# Editing a nanobody against a Streptomyces NIPSNAP family protein

The starting design is a 116-residue nanobody with no settled position on its target, a NIPSNAP family containing protein from Streptomyces, of which the sequence shown may be one domain. All structures and outcomes here are computed rather than measured, each edit being judged by how well the modelled interface holds together.

Target: MITCVVEYVIDPVKIEAFERFGSRWMELVDRHGGQHHGYFLPSEGASDRALALFSFPSLAAYEEYRTLFGSDPDFIDADRIRDESGCVLRYERTFMRPLLPESS

Starting design: EVQLVESGGGLVQAGGSLRLSCAASGSIDDDYDMGWYRQAPGKQRVVVASIFFSGRINYSNSVKGRFTISRDNAKNTVYLQMNSLKPEDTAVYYCWLVDYFDRAYWGQGTQVTVSS

Computed backbone of the complex, before any changes:
């Protein structure tokens, strides 16, 4: 299992658009073989930083999932939210090995 | 905005070779995926070969060992060397790109026809 950690720099005045974008992507990741761990939004401190985490069984599975971005209309619509609003100024992706608590 | 321009398609006899090229122009960030899809008449568009931002390459089972994908990062160009062509390889071949922001772009397609 591999986890993608996404560190965003966002436009704070466009936080509502970023929330809609994140909500759509959480659904799409879960629908297409991933497990989204959530978006983490500014509360106290910096107003322009957000974090998202999601996992796939492997990097290869994640790469196959990305082939849907140009052909699946739900991904195209989600991209439109981000692109039309300009809510994301930049982001970085880091792929990490998860160490997660087990369910009891 | 990214534009994709394909070239290299055409008519070739079975057992022959073709090399497709796809040049990306416009505002392209450092990390992107590129590759090729094809669509045969009456069928859905399917992946042929991909080269990911990680450098990992993937081929569909139907083309492994016959097709080779490569990328020239200085020219933002991807190539598909198609060898040992078969009539079942006849299709419109589409270049695609997914940029760093997960935006996807498609070329207009180039016809490849393999005759006996």
């Amino acid at each position: 299992m591999i986890t993608c950690v996404v560190e965003y720099v966002i436009d704070p005045v466009k936080i509502e658009a970023f929330e809609r974008f994140g909500s759509r992507w959480m659904e799409l990741v879960d629908r297409h073989g991933g497990q989204h761990h959530g978006y983490f939004l500014p509360s106290e401190g910096a107003s322009d930083r957000a974090l998202a985490l999601f996992s796939f069984p492997s990097l290869a599975a994640y790469e196959e999932y990305r082939t849907l971005f140009g052909s699946d209309p739900d991904f195209i619509d989600a991209d439109r939210i981000r692109d039309e609003s300009g809510c994301v100024l930049r982001y970085e992706r880091t792929f990490m090995r998860p160490l997660l608590p087990e369910s009891s | 905005e990214v534009q994709l321009v394909e070239s290299g398609g055409g008519l070739v006899q079975a057992g022959g070779s073709l090399r497709l090229s796809c040049a990306a122009s416009g505002s392209i960030d450092d990390d992107y995926d590129m590759g090729w899809y094809r669509q045969a008449p009456g069928k859905q568009r399917v992946v042929v070969a991909s080269i990911f931002f990680s450098g990992r390459i993937n081929y569909s089972n139907s083309v492994k060992g016959r097709f080779t994908i490569s990328r020239d990062n200085a020219k933002n160009t991807v190539y598909l060397q198609m060898n040992s062509l078969k009539p079942e390889d006849t299709a419109v071949y589409y270049c695609w790109l997914v940029d760093y922001f997960d935006r996807a772009y498609w070329g207009q397609g180039t016809q490849v026809t393999v005759s006996s």

Residues are numbered sequentially along each chain, not by an antibody scheme. Every edit is in the nanobody, and each mutant is compared with its parent, the best design up to that point.

## 1. Position 98

The first mutant has tyrosine in place of Val98, in CDR3. With the parent unplaced, the valine has no known partners. The edit comes out behind in the prediction and is dropped. The mutant's position is also uncertain, so contacts offer no explanation.

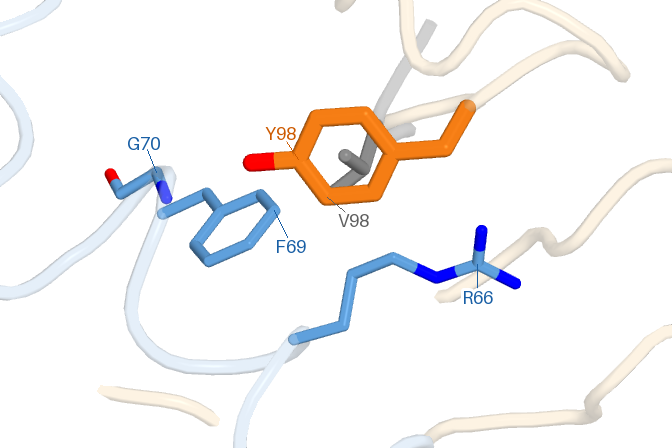
Tyrosine in place of Val98 near the target's Arg66, Phe69 and Gly70, with the old side chain gray, the new one orange and target residues blue. In every panel, a dashed line is a polar contact in that particular model; the discussion ignores those that don't recur across predictions.

## 2. Positions 52 and 103

Tyrosine in place of Phe52 adds a hydroxyl to CDR2, while leucine in place of Arg103 removes a charge from CDR3. Neither old residue has assignable contacts. The pair is predicted to bind worse. The mutant remains unplaced, and the two effects cannot be separated.

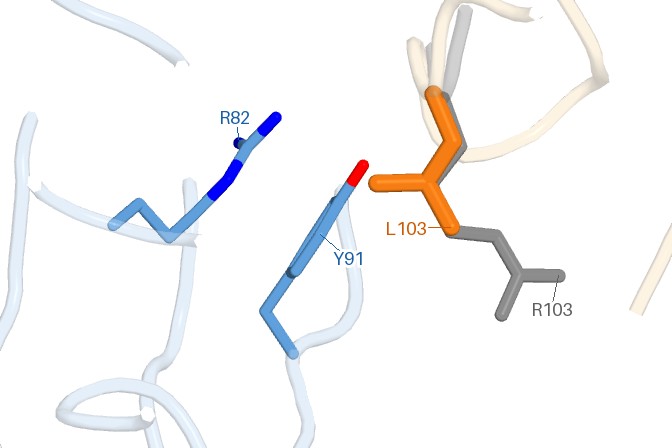
Leucine in place of Arg103, with the designs superposed, near the target's Arg82 and Tyr91.

## 3. Position 33

CDR1 receives serine in place of Asp33, whose partners in the parent are unknown. This edit is expected to hurt. Losing the negative charge may matter, but the mutant has no reliable binding geometry to test that idea against.

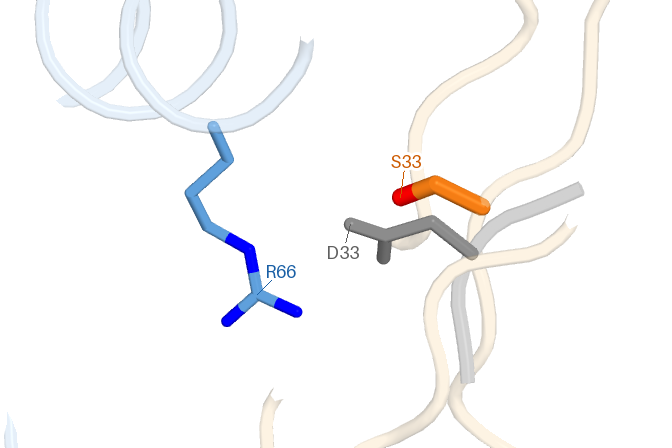
Serine in place of Asp33, beside the target's Arg66.

## 4. Position 104

Tyrosine in place of Ala104 puts a large ring where CDR3 has only a methyl group, again without known contacts. The result is a poorer predicted binder, still unplaced on the target, and the alanine stays.

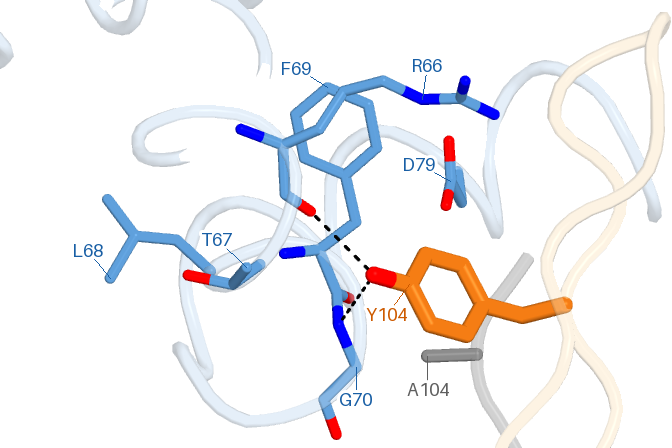
Tyrosine in place of Ala104, with the target's Arg66 to Gly70 and Asp79.

## 5. Position 102

Isoleucine in place of Asp102 exchanges a CDR3 carboxylate, with no established partners, for a branched hydrocarbon. The mutant falls behind in the prediction. No dependable arrangement emerges to show why.

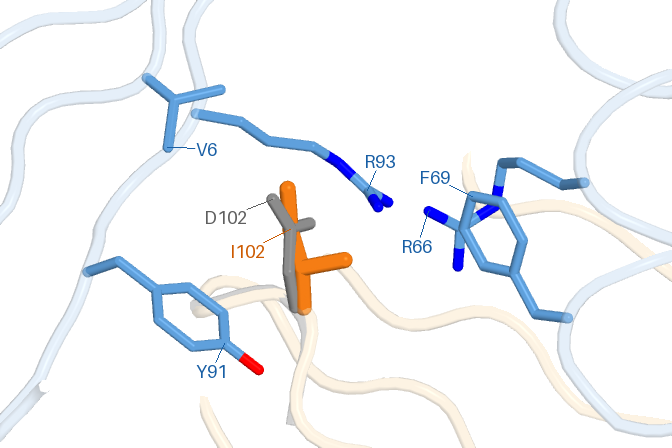
Isoleucine in place of Asp102, with the designs superposed, near the target's Val6, Arg66, Phe69, Tyr91 and Arg93.

## 6. Positions 101 and 102

This mutant carries methionine in place of Phe101 and tyrosine in place of Asp102, CDR3 neighbours whose contacts are undetermined. It is predicted to bind worse and finds no settled position. Like the previous mutant it lacks the acid at 102, although either edit could be responsible.

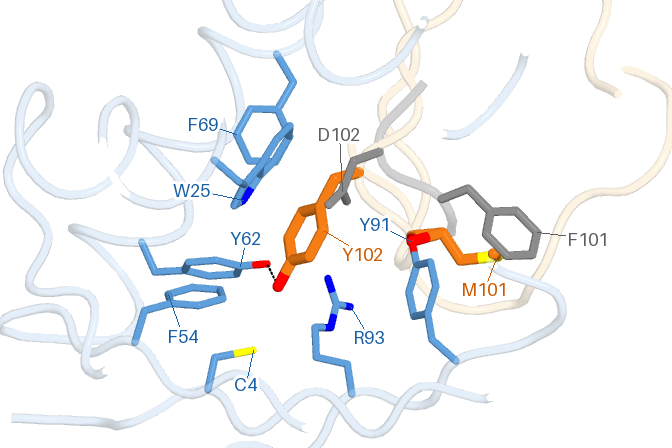
Methionine in place of Phe101 and tyrosine in place of Asp102, among target residues including Tyr62, Phe69, Tyr91 and Arg93.

## 7. Position 54

Valine in place of Ser54 replaces a small polar CDR2 residue, of unknown contacts, with a nonpolar one. The mutant comes out ahead in the prediction and becomes the parent.

The nanobody now takes a definite position, with CDR2 against the target helix bearing Glu63 and Glu64, and CDR3 around the target's Arg66 and Phe69. Val54 itself only grazes the target's Glu63, too little to explain the gain. Its branched side chain may instead restrict the shape of CDR2.

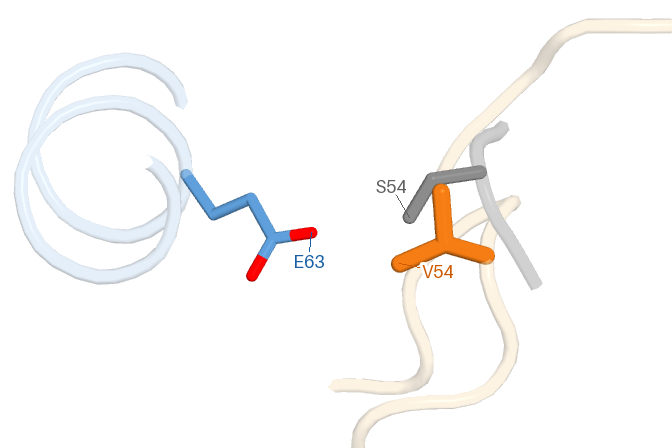
Valine in place of Ser54, beside the target's Glu63.

## 8. Positions 56 and 104

The edits are valine in place of Arg56 and isoleucine in place of Ala104. In CDR2, Arg56 rests on the target's Ala60, hydrogen bonds to its backbone and forms a salt bridge with Glu63. Ala104 lies against the target's Phe69.

Together the edits are expected to hurt greatly, and the definite position is lost. Valine cannot replace arginine's polar bonds, and isoleucine may crowd the target's ring; either could suffice.

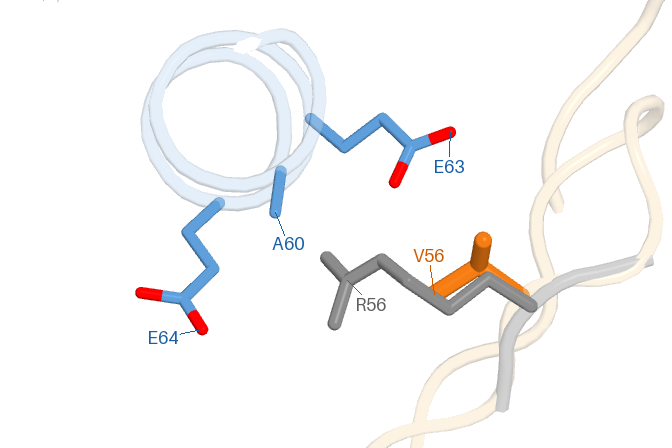
Valine in place of Arg56, with the designs superposed, near the target's Ala60, Glu63 and Glu64.

## 9. Position 98

Leucine in place of Val98 adds one carbon to a residue that leans on the target's Arg66 and hydrogen bonds to it through the backbone. The mutant is a far poorer predicted binder and can no longer be placed reliably. Since tyrosine also fared worse, the site probably has little room beyond a valine.

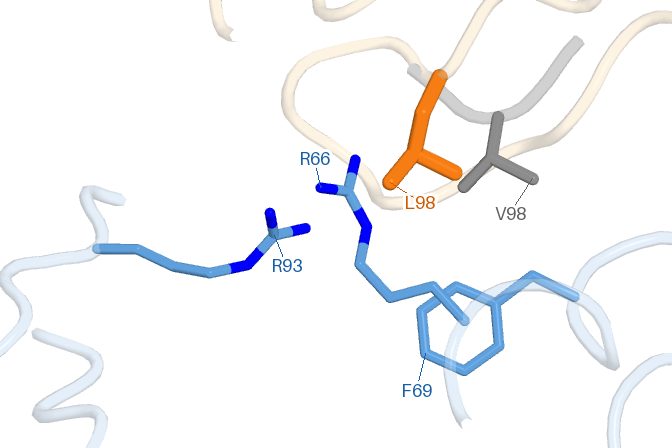
Leucine in place of Val98, near the target's Arg66, Phe69 and Arg93.

## 10. Position 102

Here the edit is serine in place of Asp102. In the parent, the aspartate forms salt bridges with the target's Arg66 and Arg93, hydrogen bonds to Tyr62 and touches Phe69.

The mutant comes out far behind in the prediction, with no settled position. A neutral hydroxyl cannot balance two arginines, so the missing charge is the likely cause, consistent with the earlier isoleucine and tyrosine results.

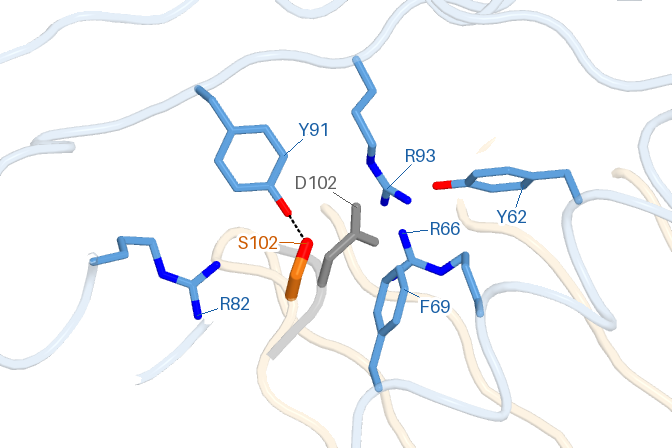
Serine in place of Asp102, among the target's Tyr62, Arg66, Phe69, Arg82, Tyr91 and Arg93.

## 11. Positions 58 and 103

Serine in place of Asn58 is paired with lysine in place of Arg103. In CDR2, Asn58 hydrogen bonds to the target's Glu64. Arg103 forms a salt bridge with the target's Asp83 but lies near the like-charged Arg82.

This mutant is predicted to bind better, and both edits are carried forward. Ser58 keeps the bond to Glu64, which the nanobody's Arg56 now also presses against. Lys103 rests on Asp83 and pairs with both it and Asp79, without the close approach to Arg82. Better charge matching is a plausible reason, though neither edit is tested alone.

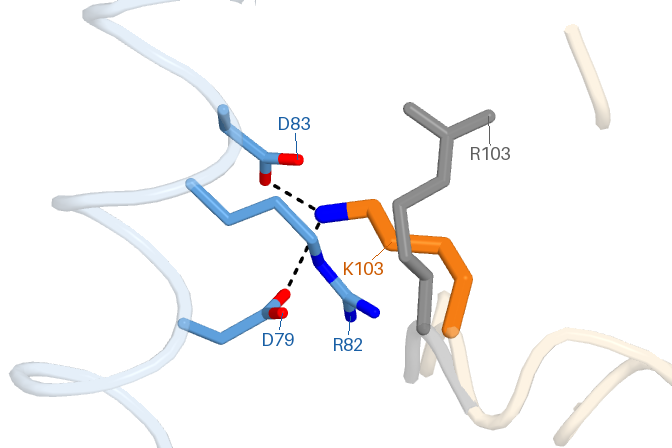
Lysine in place of Arg103, with the target's Asp79, Arg82 and Asp83.

## 12. Positions 52 and 56

CDR2 takes arginine in place of Phe52 and lysine in place of Arg56. Phe52 covers the target's Glu63, Glu64 and Thr67. Arg56 forms salt bridges with both glutamates, hydrogen bonds to the backbone of Ala60 and rests on Ala60 and Glu64.

Predicted binding is much worse, and the position becomes uncertain. Added positive charge is apparently not enough for this acidic patch. The loss may reflect the missing flat ring, lysine's more limited hydrogen bonding, or both.

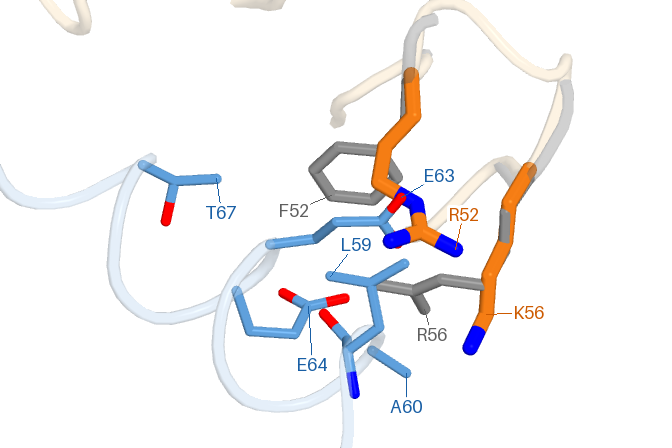
Arginine in place of Phe52 and lysine in place of Arg56, with the designs superposed, near the target's Leu59, Ala60, Glu63, Glu64 and Thr67.

## 13. Positions 58 and 103

This mutant has arginine in place of Ser58 and arginine in place of Lys103. The serine hydrogen bonds to the target's Glu64, and the lysine bridges its Asp79 and Asp83.

The pair is expected to hurt. Arg58 gains packing and a salt bridge with Glu64, while the nanobody's Arg56 loses its packing there. Arg103 pairs with neither aspartate and again approaches the target's Arg82. Those losses may outweigh the new bridge, although the edits are not separated.

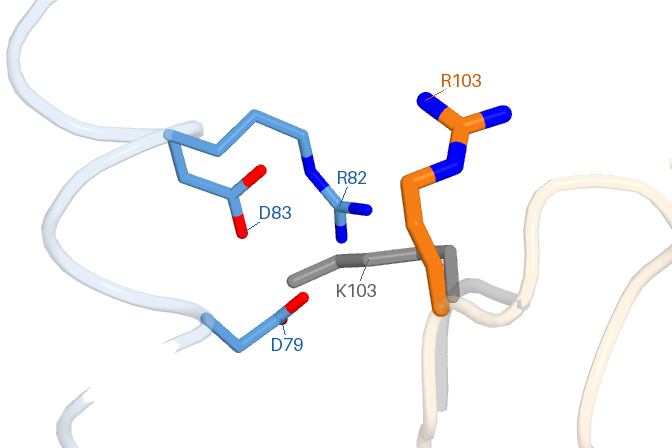
Arginine in place of Lys103, with the target's Asp79, Arg82 and Asp83.

## 14. Position 53

Asparagine in place of Phe53 alters a CDR2 residue that makes no lasting contact with the target. The mutant is a better predicted binder and takes over as parent.

Asn53 makes no lasting contact either, and the nanobody's Arg56 loses its packing against the target's Glu64, so contacts do not explain the gain. A polar residue may simply suit this part of the loop better.

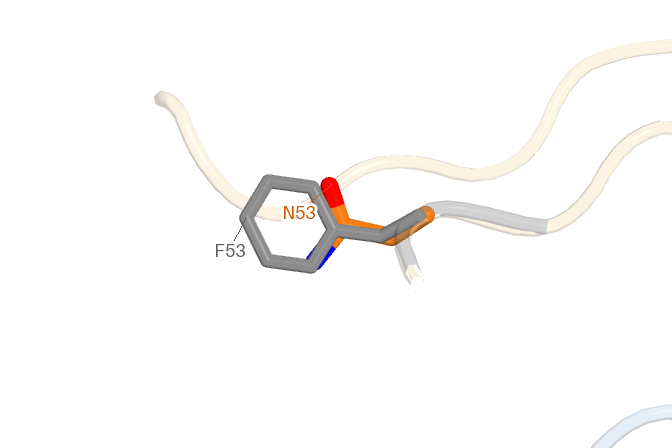
Asparagine in place of Phe53, with no target residue near enough to draw.

## 15. Positions 98 and 103

The edits are threonine in place of Val98 and threonine in place of Lys103. Val98 nestles against the target's Arg66 and Phe69, while Lys103 holds its Asp79 and Asp83.

The mutant drops far behind in the prediction and loses its defined position. Threonine keeps valine's shape but makes it polar, and at 103 it has neither lysine's reach nor its charge. Both could contribute.

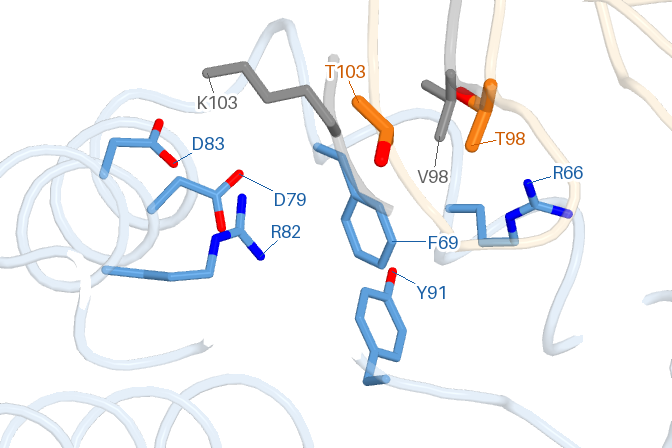
Threonine in place of both Val98 and Lys103, near the target's Arg66, Phe69, Asp79, Arg82, Asp83 and Tyr91.

## 16. Position 104

Threonine in place of Ala104 modestly enlarges a side chain that sits against the target's Phe69. This edit is expected to hurt considerably.

Thr104 only brushes Phe69 and Gly70. The nanobody's Val98 loses its contact with Phe69, and Asp102 loses its hydrogen bond to the target's Tyr91 and its backbone bond to Arg82. Extra bulk probably shifts CDR3 out of place, which would also fit the tyrosine and isoleucine results.

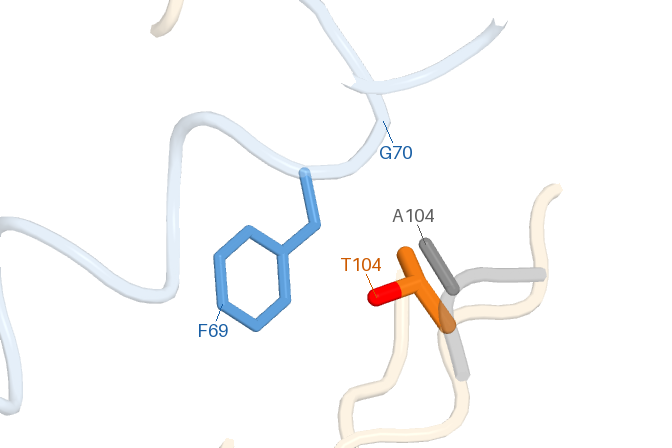
Threonine in place of Ala104, beside the target's Phe69 and Gly70.

## 17. Positions 98 and 102

Glycine in place of Val98 accompanies serine in place of Asp102. Both old residues touch the target's Phe69 and engage Arg66; the aspartate also bonds to its Tyr62, Tyr91 and Arg93 and, through the backbone, Arg82.

The mutant is predicted to bind far worse and has no reliable placement. Serine at 102 was already very costly alone, so glycine's share cannot be judged.

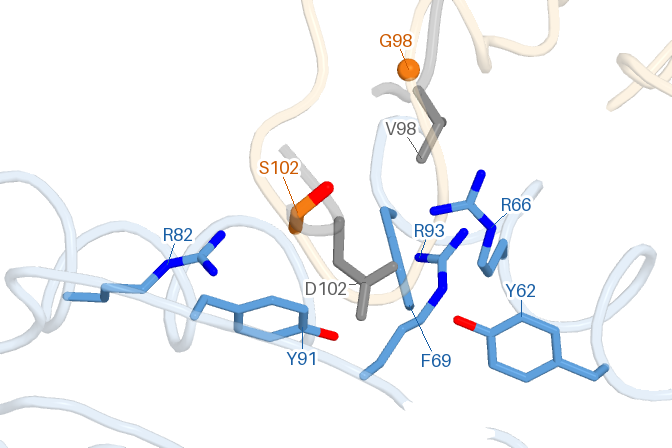
Glycine in place of Val98 and serine in place of Asp102, with the designs superposed, near the target's Tyr62, Arg66, Phe69, Arg82, Tyr91 and Arg93.

## 18. Positions 58 and 99

Glutamine in place of Ser58 is combined with asparagine in place of Asp99. Ser58 hydrogen bonds to the target's Glu64, and Asp99, in CDR3, bonds through its backbone to the target's Arg66.

The combination is a poorer predicted binder. Asn99 keeps the backbone bond, but Gln58 merely lies against Glu64. The nanobody's Phe52 loses its packing on Glu64, and Lys103 its packing on the target's Asp83. The longer side chain at 58 may fit less well, though the charge removed at 99 could also matter.

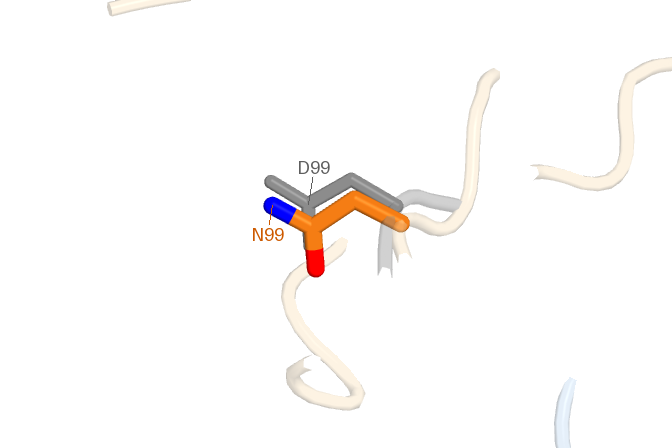
Asparagine in place of Asp99, with no target residue near enough to draw.

## What the predictions favor

The best design is mutant 14, which carries Asn53, Val54, Ser58 and Lys103. It is predicted to bind far better than the starting design, with a confidently modelled interface.

Final design: EVQLVESGGGLVQAGGSLRLSCAASGSIDDDYDMGWYRQAPGKQRVVVASIFNVGRISYSNSVKGRFTISRDNAKNTVYLQMNSLKPEDTAVYYCWLVDYFDKAYWGQGTQVTVSS

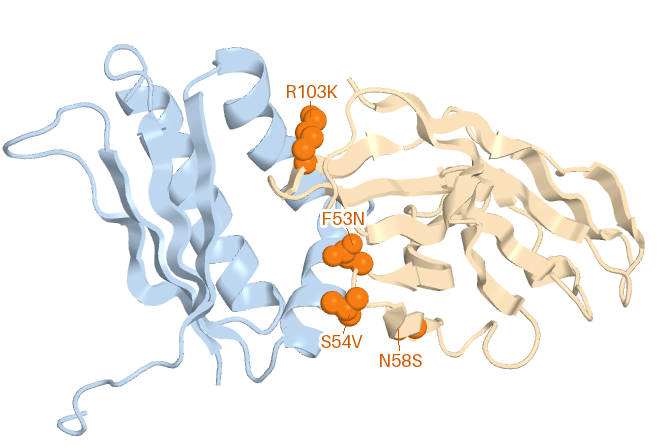
The whole final complex, with the target pale blue, the nanobody pale orange and side chains that differ from the start as orange spheres.

In CDR3, the predictions favor an aspartate at 102 between the target's Arg66 and Arg93, and compact nonpolar residues, Val98 and Ala104, against its Phe69. Lysine at 103 appears to suit the target's Asp79 and Asp83 better than arginine. Nearby, the nanobody's Tyr100 and Phe101 rest on the target's Arg93 and Tyr91, while Asp31 and Asp33 of CDR1 pair with Arg93 and Arg66.

In CDR2, they favor keeping the Phe52 ring and Arg56 over the target's Glu63 and Glu64, with a short hydrogen-bonding residue at 58, although these positions were only edited in pairs. Valine at 54 and asparagine at 53 each help in the prediction with little or no direct contact. The nanobody's Tyr37, Gln44, Arg45, Val47, Trp96 and Trp106, all unedited, cover the target from Thr67 to Ile76.

The predictions weigh against removing the acid at 33 or 102, enlarging 98 or 104, and adding positive charge without regard to shape. They favor a binder that matches each charged patch while keeping small side chains around the target's Phe69.